The target is a polyketide cyclase/dehydrase/lipid transport protein from Cellulomonas.

Target sequence: MTKPAQTRASLSVGTALPVSRVADLAAKAASSVDDPAGRIRVEARSLNAVSLSVRDHIEGNELLRFDVLIDRALGRTNSRTMITTFTVKGGVSALMPPAKRKVVAFSAYETYMDWFVSGIVGEDPAALVTLVSGE

Starting binder: SSKYSDESRAQFLGIIETYYPEIAAHPYYAEFKDYLWERVAAKAERENPGGPPNILRVNLSDEDVERFLEEFLREKGLLQ

The two are predicted to dock like this:
């Protein structure tokens, strides 16, 4: 069964900033997102990843989970976003072919990626950014 | 030729190879990725005219990728 195309939306960043700073900016971007579906919470942070979720406003249920994966190679810090857990919207969306189905709280993930890019570019204007959105 | 660097191409293809495994496994991927990159770079410029060369933003649906693959195979004489 094919996943919704939205689950493939991803941001890749290459930057001179150190790993720890990229992780800080990834966590900081979470607090900048104001979405009707929910708030973004930093769930975990390790040496090479920041794990985040969108939690609904009412009960705090997890609507969407994504990671910012971070590594260092050849003098550059690289990061990449990946949706890891998602919920497909009900109603008319659920009747569509699998690739056309919509992901709950996807707009929060898109807004997050924009804030993260803004944070990176604000400190490293030469950062290399590739953002692929899946629609 | 596009305003985007070889490094942007590598970032984009890394996303394709990680998140679109059916495309990366395609028998003609080695040749297709150059075609795909050219089309995606042009699409990104159309969607964000005058954007800085270090930031590539593109909307890429499954339908877009399927269309590019069909066009590529047809140009190579591999579809009827």
């Amino acid at each position: 069964m094919t996943k919704p195309a939205q689950t493939r939306a991803s941001l890749s960043v290459g930057t001179a900033l150190p790993v720890s700073r990229v992780a800080d900016l990834a966590a900081k971007a979470a607090s900048s997102v104001d979405d009707p579906a929910g708030r973004i919470r930093v769930e975990a942070r390790s040496l090479n990843a920041v794990s985040l979720s969108v939690r609904d406003h009412i009960e705090g249920n997890e609507l969407l989970r994504f990671d910012v994966l971070i590594d260092r190679a050849l003098g550059r810090t690289n990061s990449r976003t990946m949706i890891t857990t998602f919920t497909v919207k009900g109603g008319v969306s659920a009747l569509m072919p699998p690739a056309k189905r919509k992901v709950v709280a996807f707009s929060a993930y898109e807004t997050y990626m924009d804030w993260f890019v803004s944070g990176i570019v604000g400190e490293d204007p030469a950062a290399l950014v590739t953002l692929v959105s899946g629609e | 030729s596009s305003k985007y660097s070889d490094e942007s191409r590598a970032q984009f293809l890394g996303i394709i190879e990680t998140y679109y495994p059916e495309i990366a496994a395609h028998p003609y991927y080695a040749e297709f990725k150059d075609y795909l990159w050219e089309r995606v770079a042009a699409k990104a410029e159309r969607e964000n005219p005058g954007g800085p060369p270090n930031i590539l933003r593109v909307n890429l649906s499954d339908e877009d990728v399927e269309r590019f693959l069909e066009e590529f195979l047809r140009e190579k004489g591999l579809l009827q």

All structures and binding outcomes here are computed predictions, not measurements.

In silico, swapping the binder's Tyr19 to Leu and Glu22 to Trp should sharply lower affinity. Tyr19, in the first helix, lies against target Ser10 and Met82 and hydrogen-bonds to the Thr81 backbone, while binder Glu22 has no steady partner. The variant cannot be placed reliably on the target, so neither swap can be singled out. The start remains the best design so far.

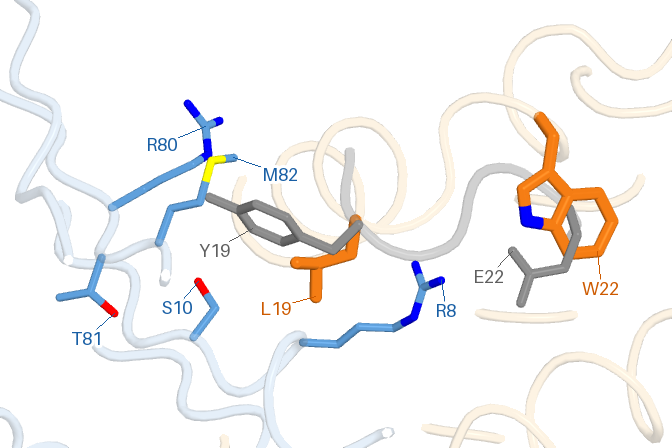
Tyr19 to Leu and Glu22 to Trp near target Ser10, Thr81 and Met82, with old side chains gray, new ones orange and target residues blue. Throughout, dashed lines are the polar contacts of just the one model drawn; only those that persist from model to model count as bonds in the text.

Introduced into the binder, Leu56 to Val and Ser61 to Thr improve predicted affinity. Like leucine, Val56 pairs its backbone with target Val129 and Leu131 and rests on Thr130. In the binder's adjoining loop, Thr61 leans on target Glu135, which serine only grazed. Valine's preference for strands may also help, although a few nearby contacts disappear. Both swaps are kept.

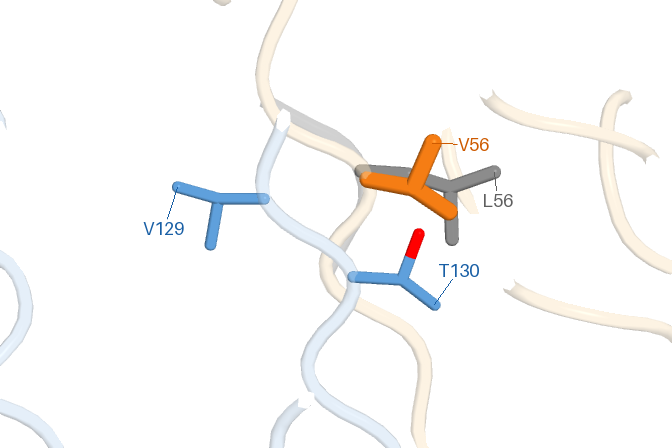
Leu56 to Val beside target Val129 and Thr130.

The binder is next modified through Val58 to Tyr and Glu63 to Asp, and its modelled affinity falls steeply. Position 58 keeps its strand hydrogen bonds to target Leu131 and Ser133, but the shorter Asp63 loses a salt bridge to target Lys100. That loss or a poor fit for the bulky ring could be responsible.

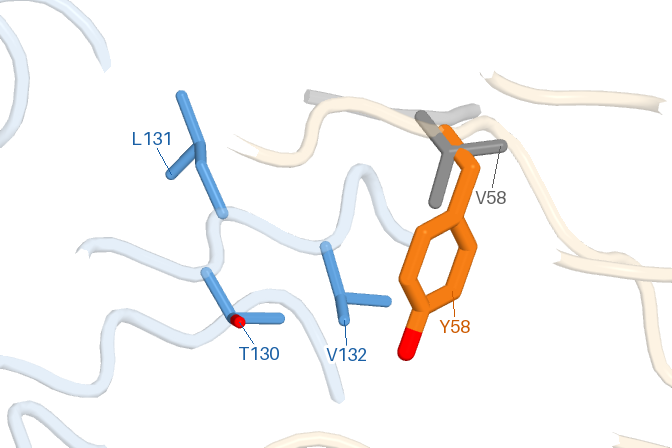
Val58 to Tyr beside target Thr130, Leu131 and Val132.

Gln11 to Ser with Ile15 to Phe, in the binder's first helix, is expected to leave affinity intact. Serine retains a hydrogen bond to target Thr130 but gives up glutamine's packing and bonds to the target backbone. Phe15 stays on target Val132 and trades Arg80 for Arg8, perhaps compensating with its larger surface. Neither swap is kept.

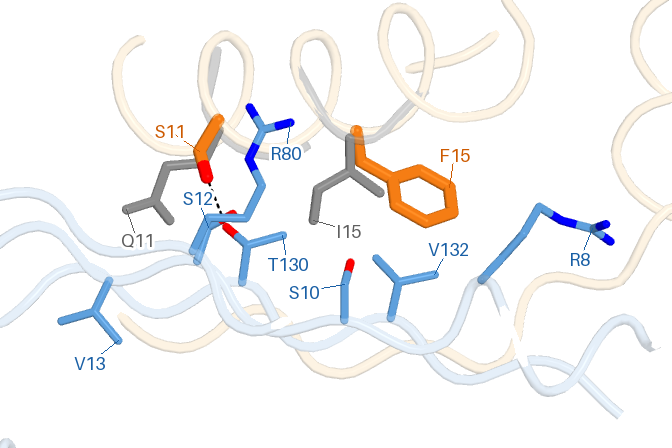
Gln11 to Ser and Ile15 to Phe near target Arg8, Arg80, Thr130 and Val132.

Scoring Gly14 to Asp with Tyr19 to Phe suggests better predicted binding. Asp14 forms a salt bridge with target Arg80, which glycine hardly reached. Phe19 keeps tyrosine's packing against target Arg8, Ser10 and Met82, so the hydroxyl appears dispensable. Either change could supply the gain, and both carry forward.

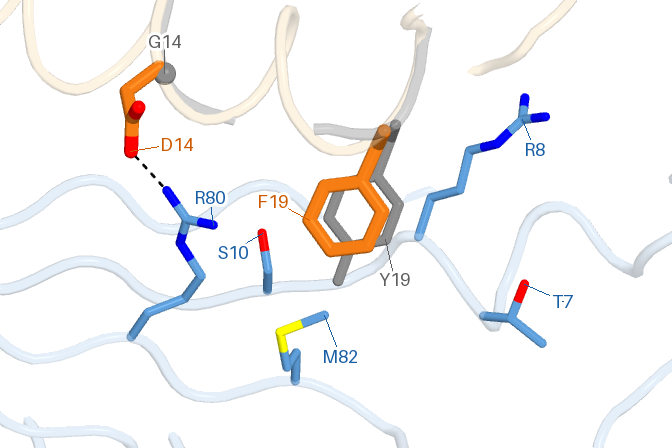
Gly14 to Asp and Tyr19 to Phe near target Arg8, Ser10, Arg80 and Met82.

On a quick pass, Val58 to Glu with Glu63 to Met seems to hurt modelled binding. The strand pairing survives, and both residues at binder position 63 only brush target Lys100 here. The contacts leave the drop unexplained, though a charge beside the target's nonpolar Val132 may be costly.

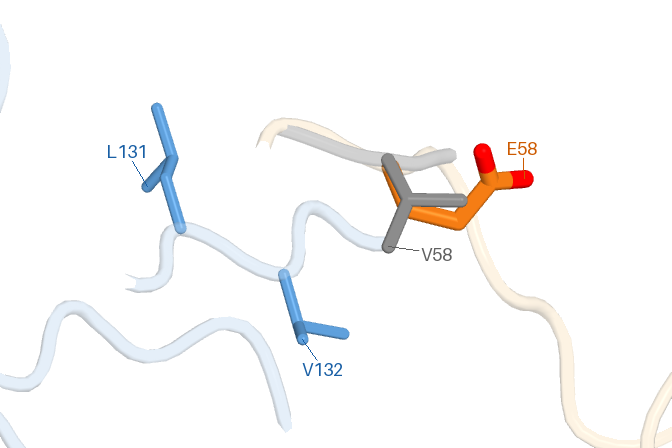
Val58 to Glu beside target Leu131 and Val132.

In silico, Thr18 to Asp with Val56 to Leu should lower affinity. Asp18 turns a hydrogen bond with target Arg80 into a salt bridge, but binder Asp14 loses its own, suggesting that the acids compete for one arginine. Binder Phe19 also leaves target Met82, while Leu56 makes the same contacts as valine.

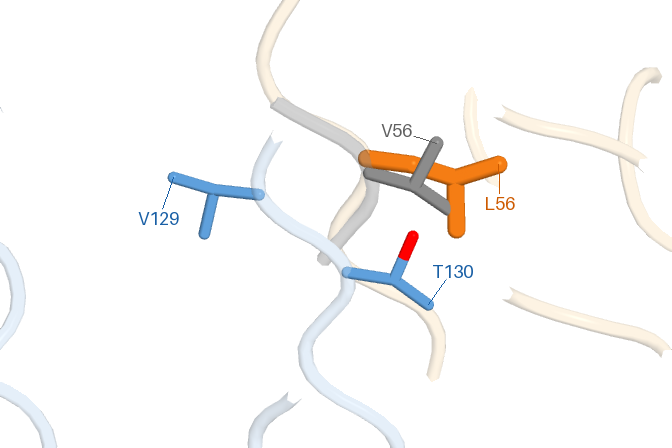
Val56 to Leu beside target Val129 and Thr130.

Introduced together, Phe19 to Gln and Asp62 to Val raise the binder's computed affinity. Gln19 gives up the ring's contact with target Met82, but its amide hydrogen-bonds to the backbone of target Thr7 and Arg8. Val62, in the fourth helix, exchanges a salt bridge with target Arg8 for nonpolar packing against Met1, Ala5 and Ala99. Both plausibly suit their surroundings, and this becomes the best design so far.

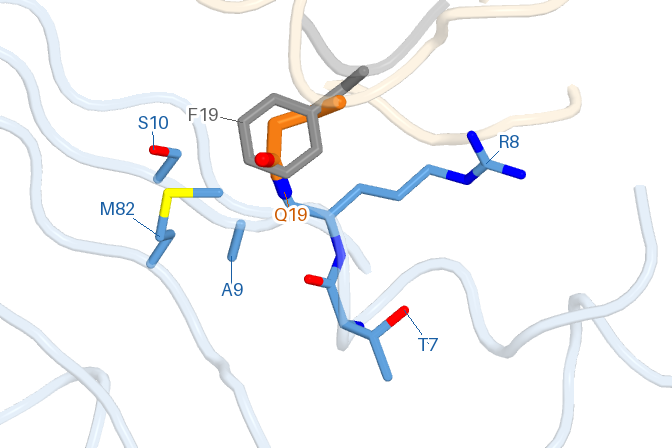
Phe19 to Gln near target Thr7, Arg8, Ser10 and Met82.

With Gln19 to Glu and Glu63 to Asp, the binder's predicted affinity holds steady. Glutamate cannot donate the amide's hydrogen bonds, but a new salt bridge to target Arg80 may make up for them. Asp63 keeps the bridge to target Lys100 this time, hinting that Tyr58 was the greater problem when paired with it earlier. Neither swap is adopted.

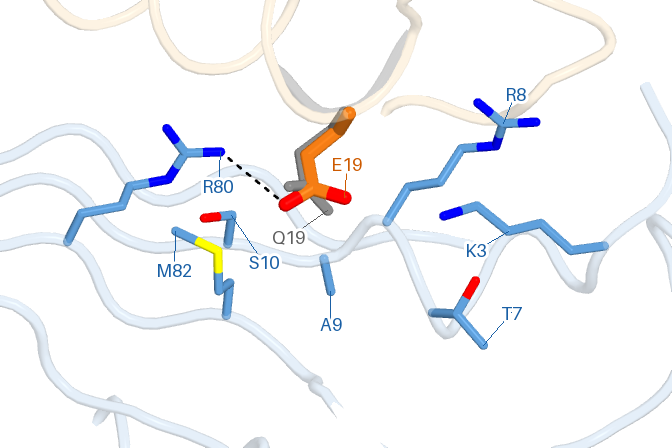
Gln19 to Glu near target Thr7, Arg8 and Arg80.

Asn54 to Tyr with Val56 to Thr in the binder is expected to lower affinity greatly. Asn54, just before the strand, hydrogen-bonds to the backbone of target Pro125, Ala127 and Val129, whereas tyrosine merely lies against Leu128. Thr56 loses the pairing with target Val129 and Leu131. This end of the strand seems to peel away, though either swap could be the cause.

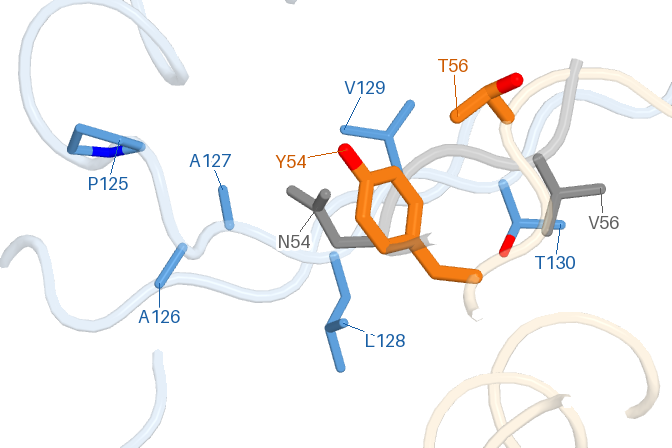
Asn54 to Tyr and Val56 to Thr along target Pro125 through Thr130.

Scoring Gln19 to Tyr with Val56 to Leu points to poorer predicted binding. Tyrosine regains target Met82 and the Thr81 backbone but forfeits the amide's bonds to Thr7 and Arg8, and binder Ile15 and Ile23 lose some packing. Contacts at position 56 are unchanged, which tentatively implicates the ring.

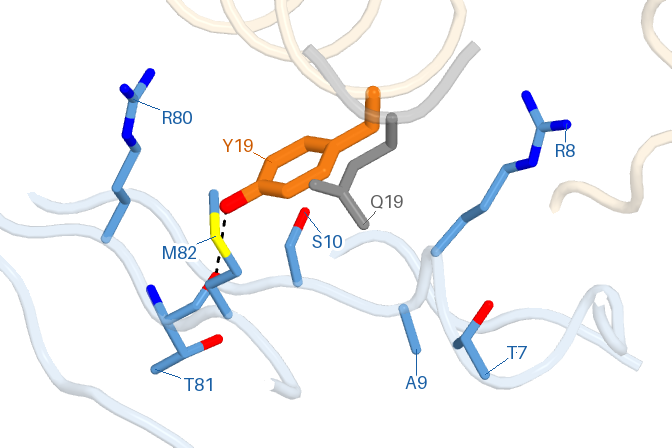
Gln19 to Tyr near target Thr7, Arg8, Thr81 and Met82.

A quick look at Glu7 to Met with Ile23 to Tyr suggests much weaker modelled binding. Glu7 only skimmed target Leu128, while Ile23, in the binder's second helix, touched target Met1. Neither replacement finds a steady partner. The whole binder shifts, loosening Gln11 from target Thr130 and Asp14 from target Arg80, possibly because the larger ring cannot be accommodated.

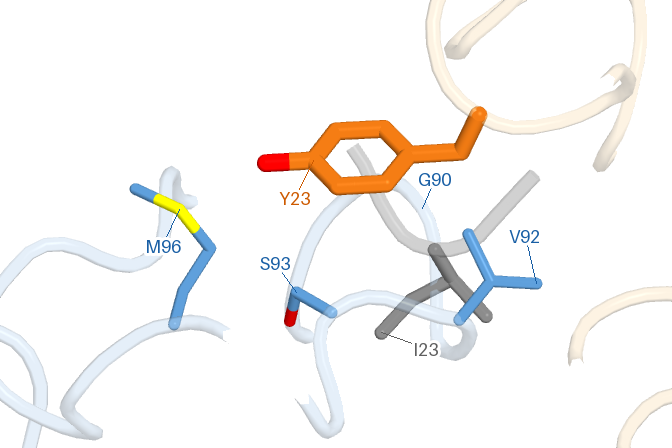
Ile23 to Tyr, with the old binder overlaid on the new pose, near target Gly90, Val92, Ser93 and Met96.

In silico, Glu7 to Leu with Gln11 to Arg should not alter affinity. Leu7 settles against target Leu128. Arg11 leaves glutamine's partners, target Leu128 and Thr130, and hydrogen-bonds to Ser12, Asn78 and the Val13 backbone, but comes close to the target's positively charged Arg76. Gains and costs may cancel, and the best design so far stands.

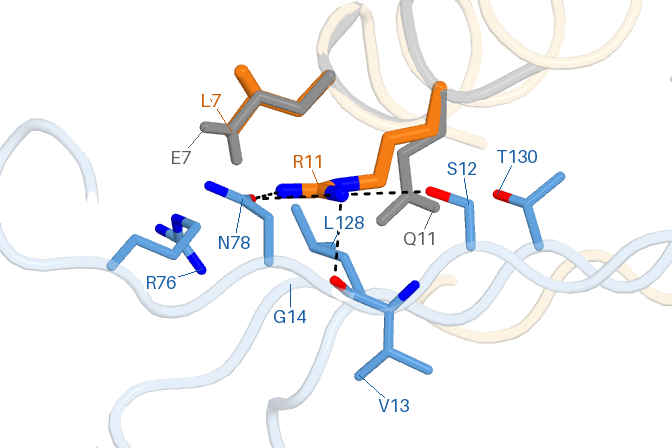
Glu7 to Leu and Gln11 to Arg near target Ser12, Arg76, Asn78 and Leu128.

Glu7 to Arg with Val58 to Leu in the binder is expected to preserve affinity. Arg7 adds packing against target Arg76 and Leu128, perhaps offset by repulsion between the arginines. Leu58 keeps valine's backbone bonds and its contact with target Val132, suggesting room for a slightly larger aliphatic group. Neither swap is kept.

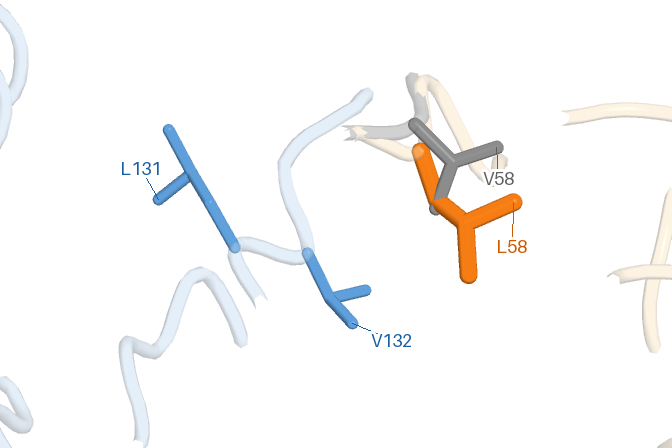
Val58 to Leu beside target Leu131 and Val132.

Introduced into the binder, Ser8 to Thr and Val62 to Asp compromise predicted affinity. Position 8 stays at the fringe of target Leu128 and Thr130. Asp62 recovers the salt bridge to target Arg8 but leaves Met1 and Ala99, so nonpolar packing may be worth more here. Binder Gln11 and Ile15 also lose contacts, however, and nearby Thr8 could share the blame.

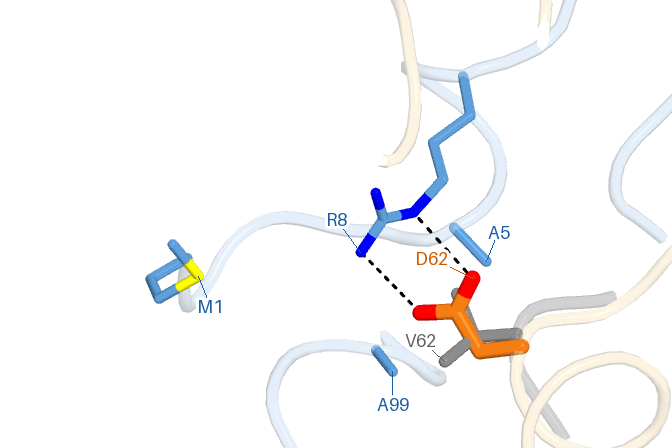
Val62 to Asp near target Met1, Ala5, Arg8 and Ala99.

When the binder is modified through Asp14 to Gly and Val56 to Leu, its computed affinity stays about level. Leu56 preserves the strand contacts, while the salt bridge to target Arg80 disappears, as do binder Gln19's bonds to the target backbone. The contacts do not explain this tolerance, which cautions against giving Asp14 or Val56 sole credit for earlier gains. The swaps are not adopted.

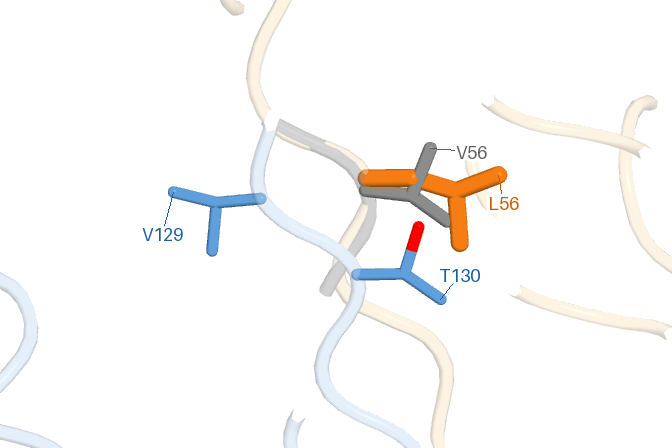
Val56 to Leu near target Val129 and Thr130.

The best design overall carries Gly14 to Asp, Tyr19 to Gln, Leu56 to Val, Ser61 to Thr and Asp62 to Val. It is predicted to bind far better than the start, with a confidently modelled interface.

Final binder: SSKYSDESRAQFLDIIETQYPEIAAHPYYAEFKDYLWERVAAKAERENPGGPPNIVRVNLTVEDVERFLEEFLREKGLLQ

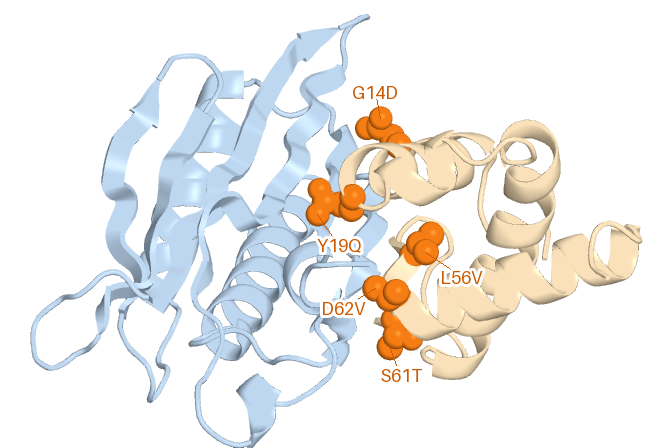
The final complex, with the target pale blue, the binder pale orange and side chains that differ from the start as orange spheres.

The predictions favor a binder whose residues 54 to 60 pair with the target strand from Val129 to Ser133. That segment does best with asparagine at 54, valine at 56 (leucine is sometimes tolerated) and valine or leucine at 58, while Arg57 bridges to target Asp114. On the binder's first helix, the models favor a hydrogen-bonding side chain at 11, a hydrophobic one at 15 and glutamine or glutamate at 19, with an acid at 14 apparently optional. Beyond the strand, they favor Thr61, a nonpolar Val62 and an acid at 63 facing target Lys100.

The binder choices to avoid, each tested only alongside another swap, are tyrosine at 23, 54 or 58, threonine at 56, glutamate at 58, aspartate at 62, Asp18 beside Asp14, and Leu19 combined with Trp22.